Client: How does an antibody grip a surface where tyrosine and tryptophan rings sit among both acids and bases? That is the problem at this site on a Sushi domain-containing protein from Myripristis murdjan.

The target: MNVPSLFFAVHFIEPTYCGRPPGIENGDTRYWTSRWYYHGDTVEYTCNHKYILLGQSHKTCYDGNWIGDIRCFKAVGCGTPPPLDFGDVQSSVKNNYDHGERVEYSCQSHYTLDGQTHKTCSNGQWTGDMRCLRPCTVTLDDMRRNNIGLKYKPDSKIYSPHKDFLEFNCTTGSPDGRLAMRQQCIDGVMLLPSCQ

The starting Fv, numbered sequentially along each chain: VH: QVQLQQSGAELVKPGASVKLSCKASGYTFTKRAINWVRQRPEQGLEWIGWIPPGFDETQYNEKFKGKATLTTDTSSSTAYMQLSRLTSEDSAVYFCARDLTVTAIGYWGQGTLVTVSA VL: DIVMTQSPATLSVTPGDRVSLSCRASQSKKIPVHWYQQKSHESPRLLIKYADQRMSGIPSRFSGSGSGSDFTLSINSVEPEDVGVYYCQNGNFDSPTFGAGTKLELK

Co-folded model of the target and the binder:
Amino acid sequence: MNVPSLFFAVHFIEPTYCGRPPGIENGDTRYWTSRWYYHGDTVEYTCNHKYILLGQSHKTCYDGNWIGDIRCFKAVGCGTPPPLDFGDVQSSVKNNYDHGERVEYSCQSHYTLDGQTHKTCSNGQWTGDMRCLRPCTVTLDDMRRNNIGLKYKPDSKIYSPHKDFLEFNCTTGSPDGRLAMRQQCIDGVMLLPSCQ
Amino acid sequence: QVQLQQSGAELVKPGASVKLSCKASGYTFTKRAINWVRQRPEQGLEWIGWIPPGFDETQYNEKFKGKATLTTDTSSSTAYMQLSRLTSEDSAVYFCARDLTVTAIGYWGQGTLVTVSA
Amino acid sequence: DIVMTQSPATLSVTPGDRVSLSCRASQSKKIPVHWYQQKSHESPRLLIKYADQRMSGIPSRFSGSGSGSDFTLSINSVEPEDVGVYYCQNGNFDSPTFGAGTKLELK
Repeated sequence: MNVPSLFFAVHFIEPTYCGRPPGIENGDTRYWTSRWYYHGDTVEYTCNHKYILLGQSHKTCYDGNWIGDIRCFKAVGCGTPPPLDFGDVQSSVKNNYDHGERVEYSCQSHYTLDGQTHKTCSNGQWTGDMRCLRPCTVTLDDMRRNNIGLKYKPDSKIYSPHKDFLEFNCTTGSPDGRLAMRQQCIDGVMLLPSCQ
Repeated sequence: QVQLQQSGAELVKPGASVKLSCKASGYTFTKRAINWVRQRPEQGLEWIGWIPPGFDETQYNEKFKGKATLTTDTSSSTAYMQLSRLTSEDSAVYFCARDLTVTAIGYWGQGTLVTVSA
Repeated sequence: DIVMTQSPATLSVTPGDRVSLSCRASQSKKIPVHWYQQKSHESPRLLIKYADQRMSGIPSRFSGSGSGSDFTLSINSVEPEDVGVYYCQNGNFDSPTFGAGTKLELK
């Protein structure tokens, strides 16, 4: 019997603690670190401005060793922002944007912005979905063909933005009952009521 | 369930020492550290120190070095704080509390009132 | 040492009010901020860790926000049981410090 061997077996029961977590290139721990961590404790990392985190966002203390691959790579910038049909970028356009930069868009007069108001450069790609929804155009000829006029405004060609309402009245006859006299513009389409 | 049961209130004279106890249950005592926190009347919370049972890594707030001494007895799952050379400024409620994470204190004892009076 | 400045010192409210408690750290670098609630004659209770992570069992009316040096604890509809003192904490291992607290009381 070997007494030292018996003591060795007992000694392997307890996991070891960890010291300070290692640094990473172009990144740092999110919070101030301790000199002492328990087995199973985690430490969160962040990357420097203009760098993105690849791999895990945490290292874990496992039996005295910090486990977890974390890399910070410089994010790829973006070129000019993509065009927006019936809209444009609100500010002066640069040839190059850094990762994380945002550009604001607006729609042309009478068009309605649907979706996000900005696009963001995300590692070489502009992200953010939007579109400019069409106004409805109601002409004098459109109204004359249907024997209607505008209830609250002088009869004239009008642009109604997306989701705006127009209310009509009969210029001759009475409503044919197929559609209400108050109608909503939906992306360039307004159904016009008729009078007979 | 994690529970920290602290010793009862103490009434002591200036210049004396007192030893407060904190008995832990509901978890493996050596797996998390014990904090000690002071709350004086009408004042906020003050961190006194931190002790990991079974390891020689005790840390003290500089303000309490020489005032407080933290120890543990792992066989009884009990943490202790000795306060020495007591003055009226040491009259307070003293909490023991277990770490939840490396920085957050998750489980608190009921507190021990220490009154130092002539 | 990092000083945690809480305001207001006392906040008098009516049940149903939306309230915000402010905590400002004297430094902005890498501060883990935690929030504790202490009801009368009770021990502190951890409400929010790491500025915005609500603890299990804490009602959803509590939320935290902030980064750098400015942090906020919000209660979107105060209940009578929320009366107590709220402490923010700089959780830095080397020098953890608590704010002086904000006392929440009913009108």

Consultant: Rings offer surfaces to pack against, while buried charges need partners. At the start, the heavy chain meets target Y17 and R35 through D41, and the light chain mainly covers target D28 through S34. All structures and binding effects here are computed predictions, not laboratory measurements.

Client: Is heavy-chain T30I with light-chain F93L harmful or helpful?

Consultant: Neither, by prediction, so the parent stands. Heavy-chain I30 only grazes target Y38, as threonine does, and leucine replaces the ring against target S34. Heavy-chain E57 loses its salt bridge to target R35 without evident cost.

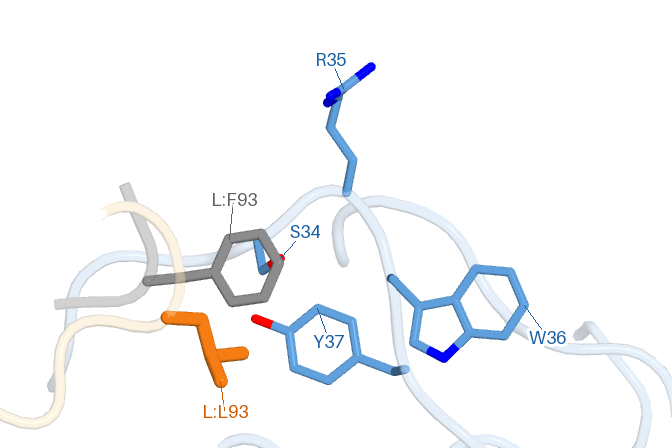
Light-chain F93L near target S34 through Y37, with the old side chain gray, the new one orange and target residues blue. Dashes in these pictures mark polar contacts in a single prediction; a bond that most other predictions lack is treated as absent in the text.

Client: Is binding worse or better with heavy-chain R32S and light-chain Y50F?

Consultant: Predicted to be worse, so both are dropped. In the parent, the arginine pairs with target D41 and the tyrosine lies against target Y31. The candidate cannot be placed reliably, leaving the cause unclear.

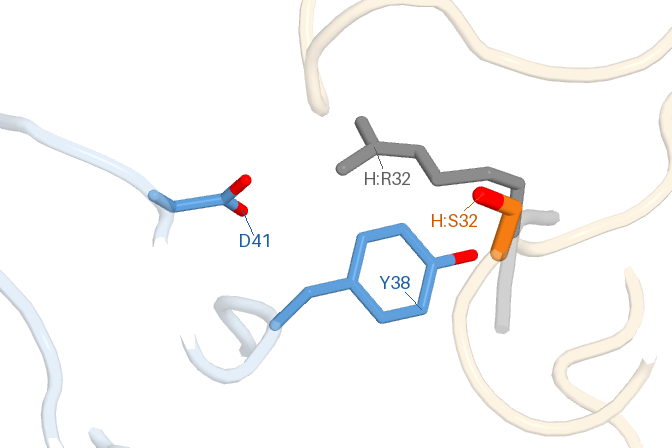
Heavy-chain R32S with target Y38 and D41.

Client: Heavy-chain A33M and light-chain K30D: good idea or bad?

Consultant: Bad; predicted binding drops sharply, no dependable complex emerges, and the parent stays. The lysine pairs with target D28, hydrogen-bonds to T29 and lies along R30, Y31 and W32. Aspartate would set acid against acid. Methionine might also crowd target Y38, which the alanine contacts.

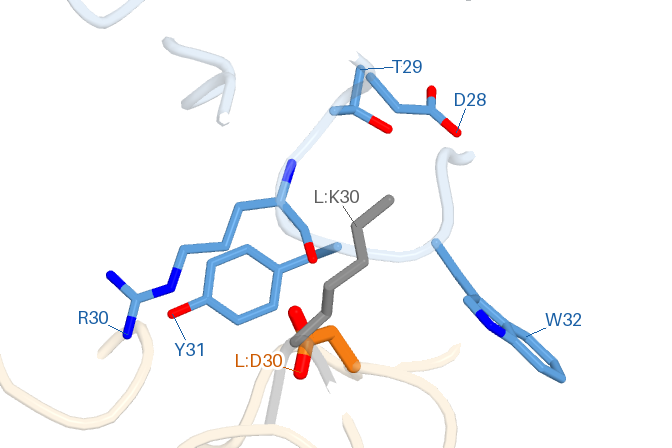
Light-chain K30D with target D28 through W32.

Client: Briefly, light-chain K30T/F93L and binding?

Consultant: Greatly impaired in the model, with no settled placement, so neither is kept. F93L, beside target S34, is tolerated in the first candidate, which points to K30T. Threonine lacks both the charge and the reach to pair with target D28.

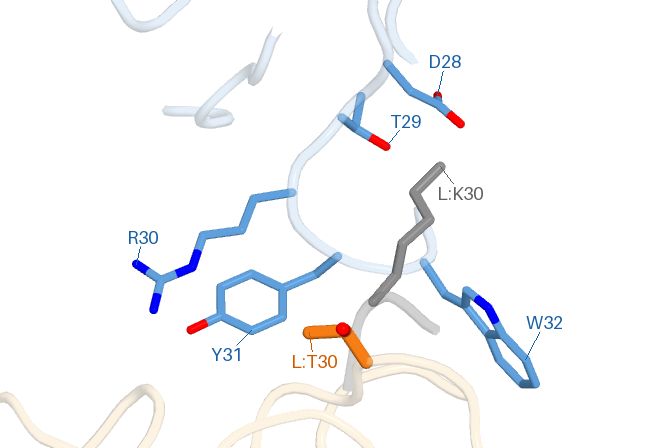
Light-chain K30T with target D28 through W32.

Client: Does light-chain P32D/N92M harm or help?

Consultant: Neither, the prediction suggests, and the parent remains. Aspartate takes proline's place against target Y31, and methionine firms up a faint contact with target W32. Heavy-chain D99 gains a hydrogen bond to target Y38 while heavy-chain R32 loses target D41, perhaps an even trade.

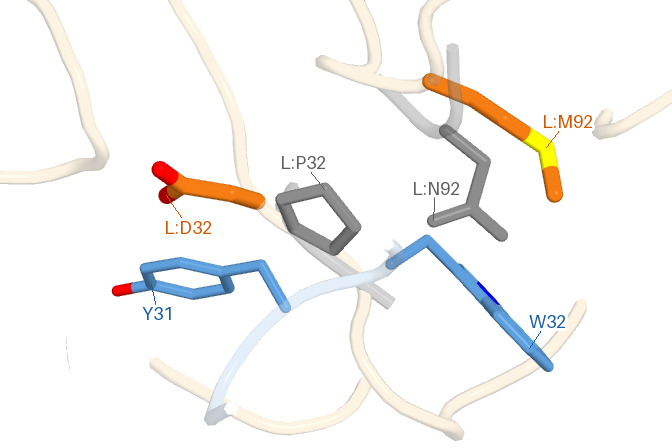
Light-chain P32D/N92M with target Y31 and W32.

Client: Worse or better with heavy-chain R32H and light-chain F93K?

Consultant: Predicted binding is about unchanged, as is the parent. Histidine gives up the bridge to target D41 and just brushes Y38, while lysine trades target S34 for W32. That bridge looks dispensable, though new contacts, including heavy-chain F55 on target Y38, may compensate.

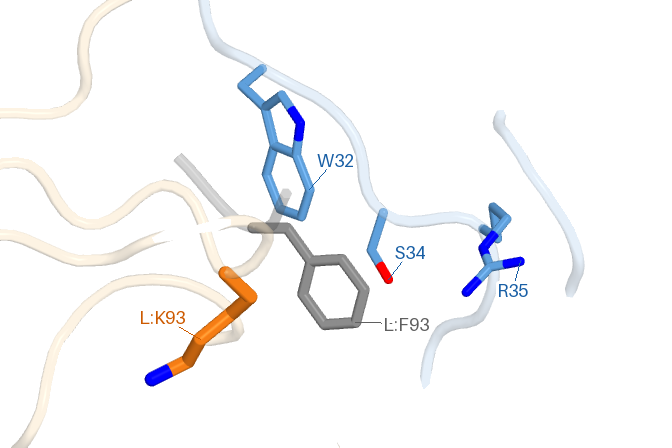
Light-chain F93K with target W32, S34 and R35.

Client: Is heavy-chain F55Y with light-chain I31M a good idea or a bad one?

Consultant: Neither, really; modelled binding holds steady and neither edit is carried forward. Tyrosine meets target Y17 and W36 just as phenylalanine does. Methionine, like the isoleucine before it, only skims target Y31.

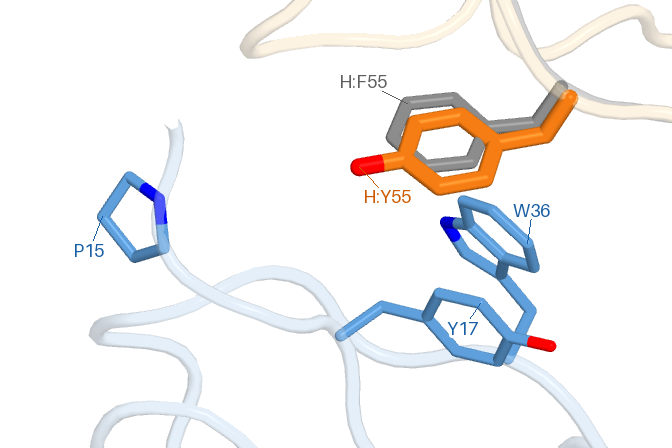
Heavy-chain F55Y with target P15, Y17 and W36.

Client: In short, heavy-chain F55I with light-chain K29Q?

Consultant: No clear predicted effect, so the parent holds. Isoleucine still reaches target Y17 and W36, suggesting that hydrophobic bulk serves there without a ring. Glutamine loses the backbone hydrogen bond that light-chain K29 makes to target W32, apparently cheaply.

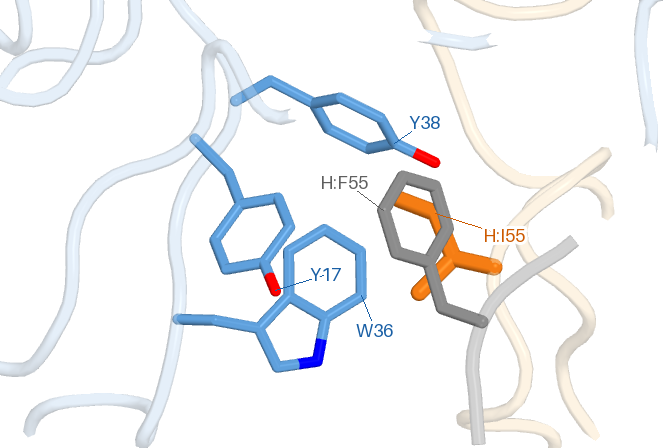
Heavy-chain F55I with target Y17, W36 and Y38.

Client: Is heavy-chain R32Y/G54R harmful or helpful?

Consultant: Helpful, the model indicates, and this becomes the parent. Tyrosine exchanges the bridge to target D41 for packing against Y38, and arginine rests on target Y17, where glycine has no steady contact. The antibody shifts: heavy-chain P52, F55 and E57 stop packing against target W36, while heavy-chain K31 engages target P15 and Y17. Covering the two target tyrosines plausibly pays, but the credit cannot be divided.

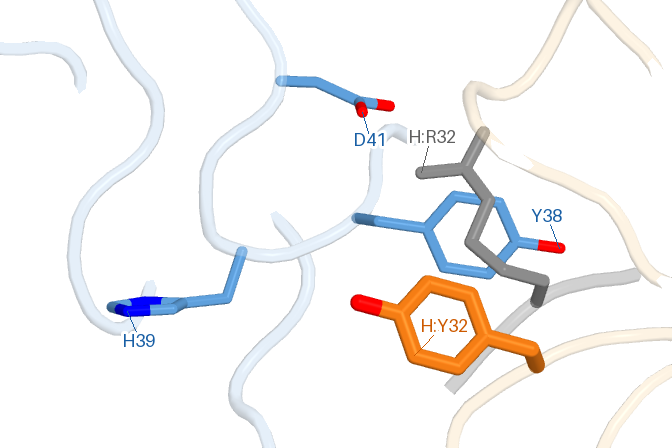
Heavy-chain R32Y with target Y38, H39 and D41.

Client: Is binding worse or better with heavy-chain T101N and light-chain K30I?

Consultant: Far worse by prediction, with no trustworthy arrangement, so both are discarded. The threonine only grazes target Y38 and D41. Isoleucine is the likelier cause, since it could offer packing but cannot replace lysine's pairing with target D28.

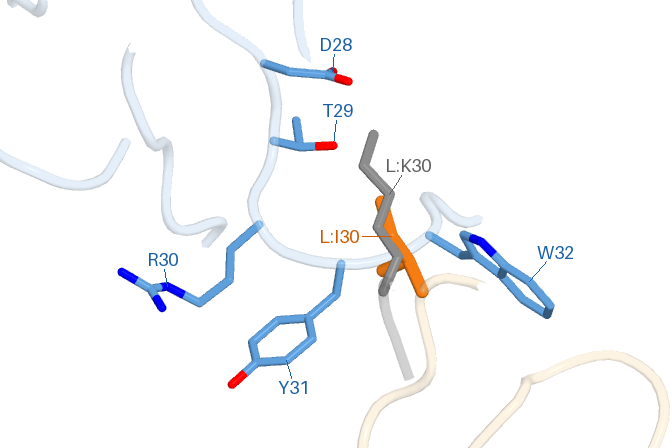
Light-chain K30I, laid onto the parent's pose, with target D28 through W32.

Client: Heavy-chain T101E and light-chain P32Y: good idea or bad?

Consultant: Bad; expected binding falls, and the parent stays. Glutamate turns a marginal contact into a negative charge near target D41, and repulsion may contribute. Tyrosine keeps proline's contact with target Y31, though its bulk could matter too. Heavy-chain V102 also loses touch with target W36.

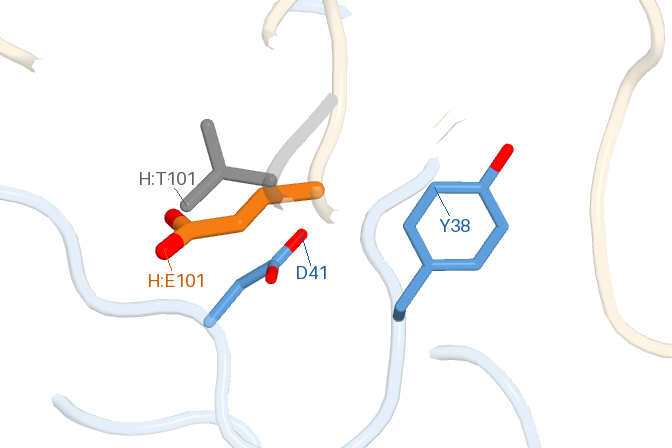
Heavy-chain T101E with target Y38 and D41.

Client: Briefly, heavy-chain K31I with light-chain A51V?

Consultant: It improves predicted binding, and both edits join the parent. Isoleucine packs against target E14 rather than P15, keeping the backbone hydrogen bond to target Y17. Valine reaches target Y31, which alanine does not steadily touch. Either branched side chain may fill space at the interface's edge.

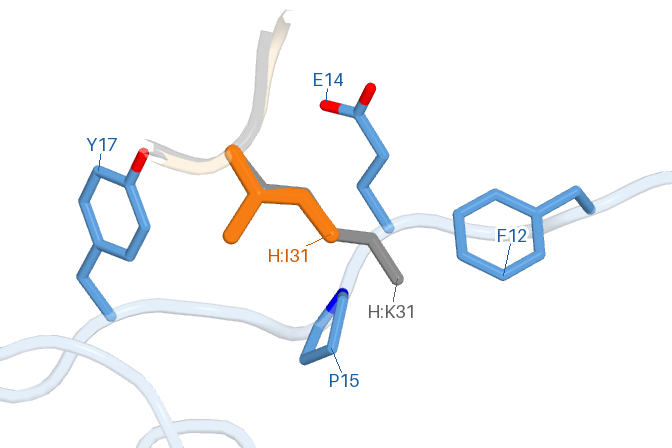
Heavy-chain K31I with target F12, E14, P15 and Y17.

Client: Harmful or helpful, heavy-chain T101F with light-chain K30R?

Consultant: Harmful, in the prediction, so neither is kept. Arginine preserves the bridge to target D28 and most of lysine's contacts, but not the hydrogen bond to target T29's backbone. Phenylalanine, like threonine, hardly meets target Y38 or D41. Such small contact changes do not clearly explain the loss.

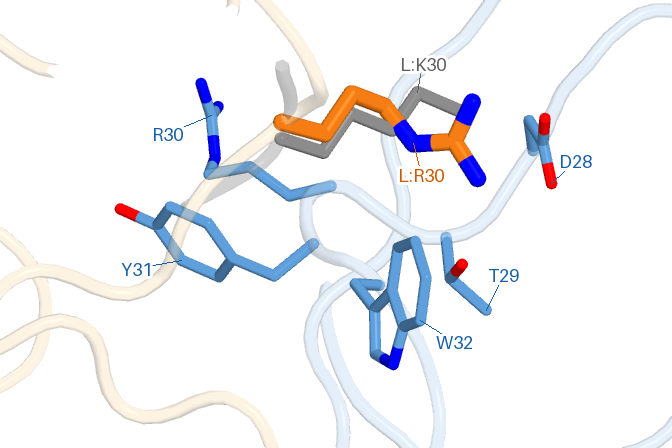
Light-chain K30R with target D28 through W32.

Client: Worse or better with heavy-chain L100Q and light-chain N90G?

Consultant: Neither; computed binding is much the same, and the parent stands. Both positions look peripheral: heavy-chain 100 only brushes target D41 before and after, and light-chain 90 has no steady contact either way.

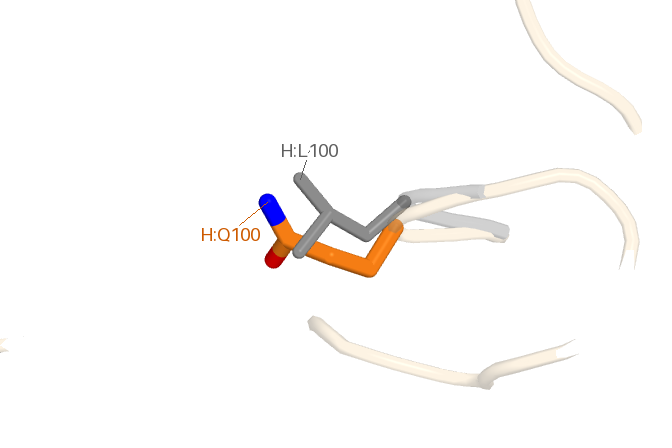
Heavy-chain L100Q, with no target residue near enough to draw.

Client: Is heavy-chain P52L with light-chain D52E a good idea or a bad one?

Consultant: Good; predicted affinity rises, making this the parent. Leucine touches both target Y17 and W36, where proline has had no steady contact since the shift. Glutamate keeps aspartate's salt bridge to target R30 but approaches the like-charged target E44. That favors the leucine as the explanation, though it is never tried alone.

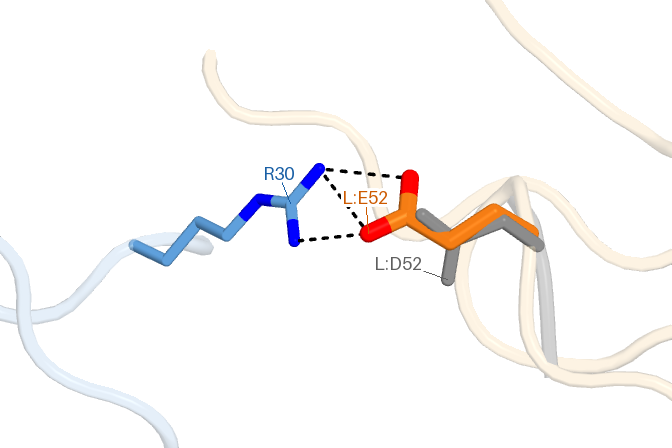
Light-chain D52E with target R30.

Client: In short, light-chain K29D/F93W and binding?

Consultant: Little predicted effect, so the parent is retained. Aspartate abandons lysine's packing against target W32. Tryptophan keeps target S34 and swaps W36 for R35, while light-chain D94 loses its bridge to that arginine. Both edited positions seem forgiving.

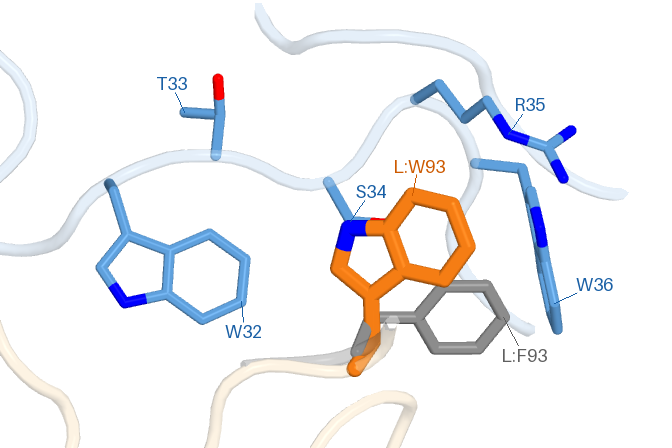
Light-chain K29D/F93W, showing F93W with target W32 through W36.

Client: Which design comes out best overall?

Consultant: The one carrying heavy-chain K31I/R32Y/P52L/G54R and light-chain A51V/D52E. It is predicted to bind far better than the start, with moderate confidence in the interface.

Its sequence: VH: QVQLQQSGAELVKPGASVKLSCKASGYTFTIYAINWVRQRPEQGLEWIGWILPRFDETQYNEKFKGKATLTTDTSSSTAYMQLSRLTSEDSAVYFCARDLTVTAIGYWGQGTLVTVSA VL: DIVMTQSPATLSVTPGDRVSLSCRASQSKKIPVHWYQQKSHESPRLLIKYVEQRMSGIPSRFSGSGSGSDFTLSINSVEPEDVGVYYCQNGNFDSPTFGAGTKLELK

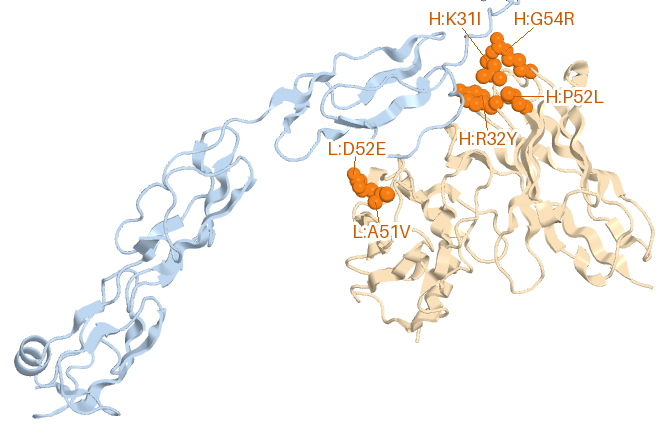
The whole final complex, with the target pale blue, the binder pale orange and side chains that differ from the start as orange spheres.

Client: What does this target want from a binder?

Consultant: The predictions favor covering its rings while pairing nearby charges. On the heavy chain, that means aromatic Y32 and hydrogen-bonding D99 at target Y38, hydrophobic L52 between target Y17 and W36, and V102 along target W36 through Y38. Heavy-chain I31 packs against target E14, while heavy-chain R54 pairs with that acid and rests on target Y17.

On the light chain, they favor lysine at 30 facing target D28, small hydrophobic V51 against target Y31, and an acid at 52 for target R30. Light-chain 29 and 93 and heavy-chain 55 accept varied side chains.

They argue against replacing light-chain K30, especially with a residue lacking positive charge, and against altering heavy-chain T101, notably to an acid beside target D41. Every such candidate is predicted to bind less well, though each also carries another edit.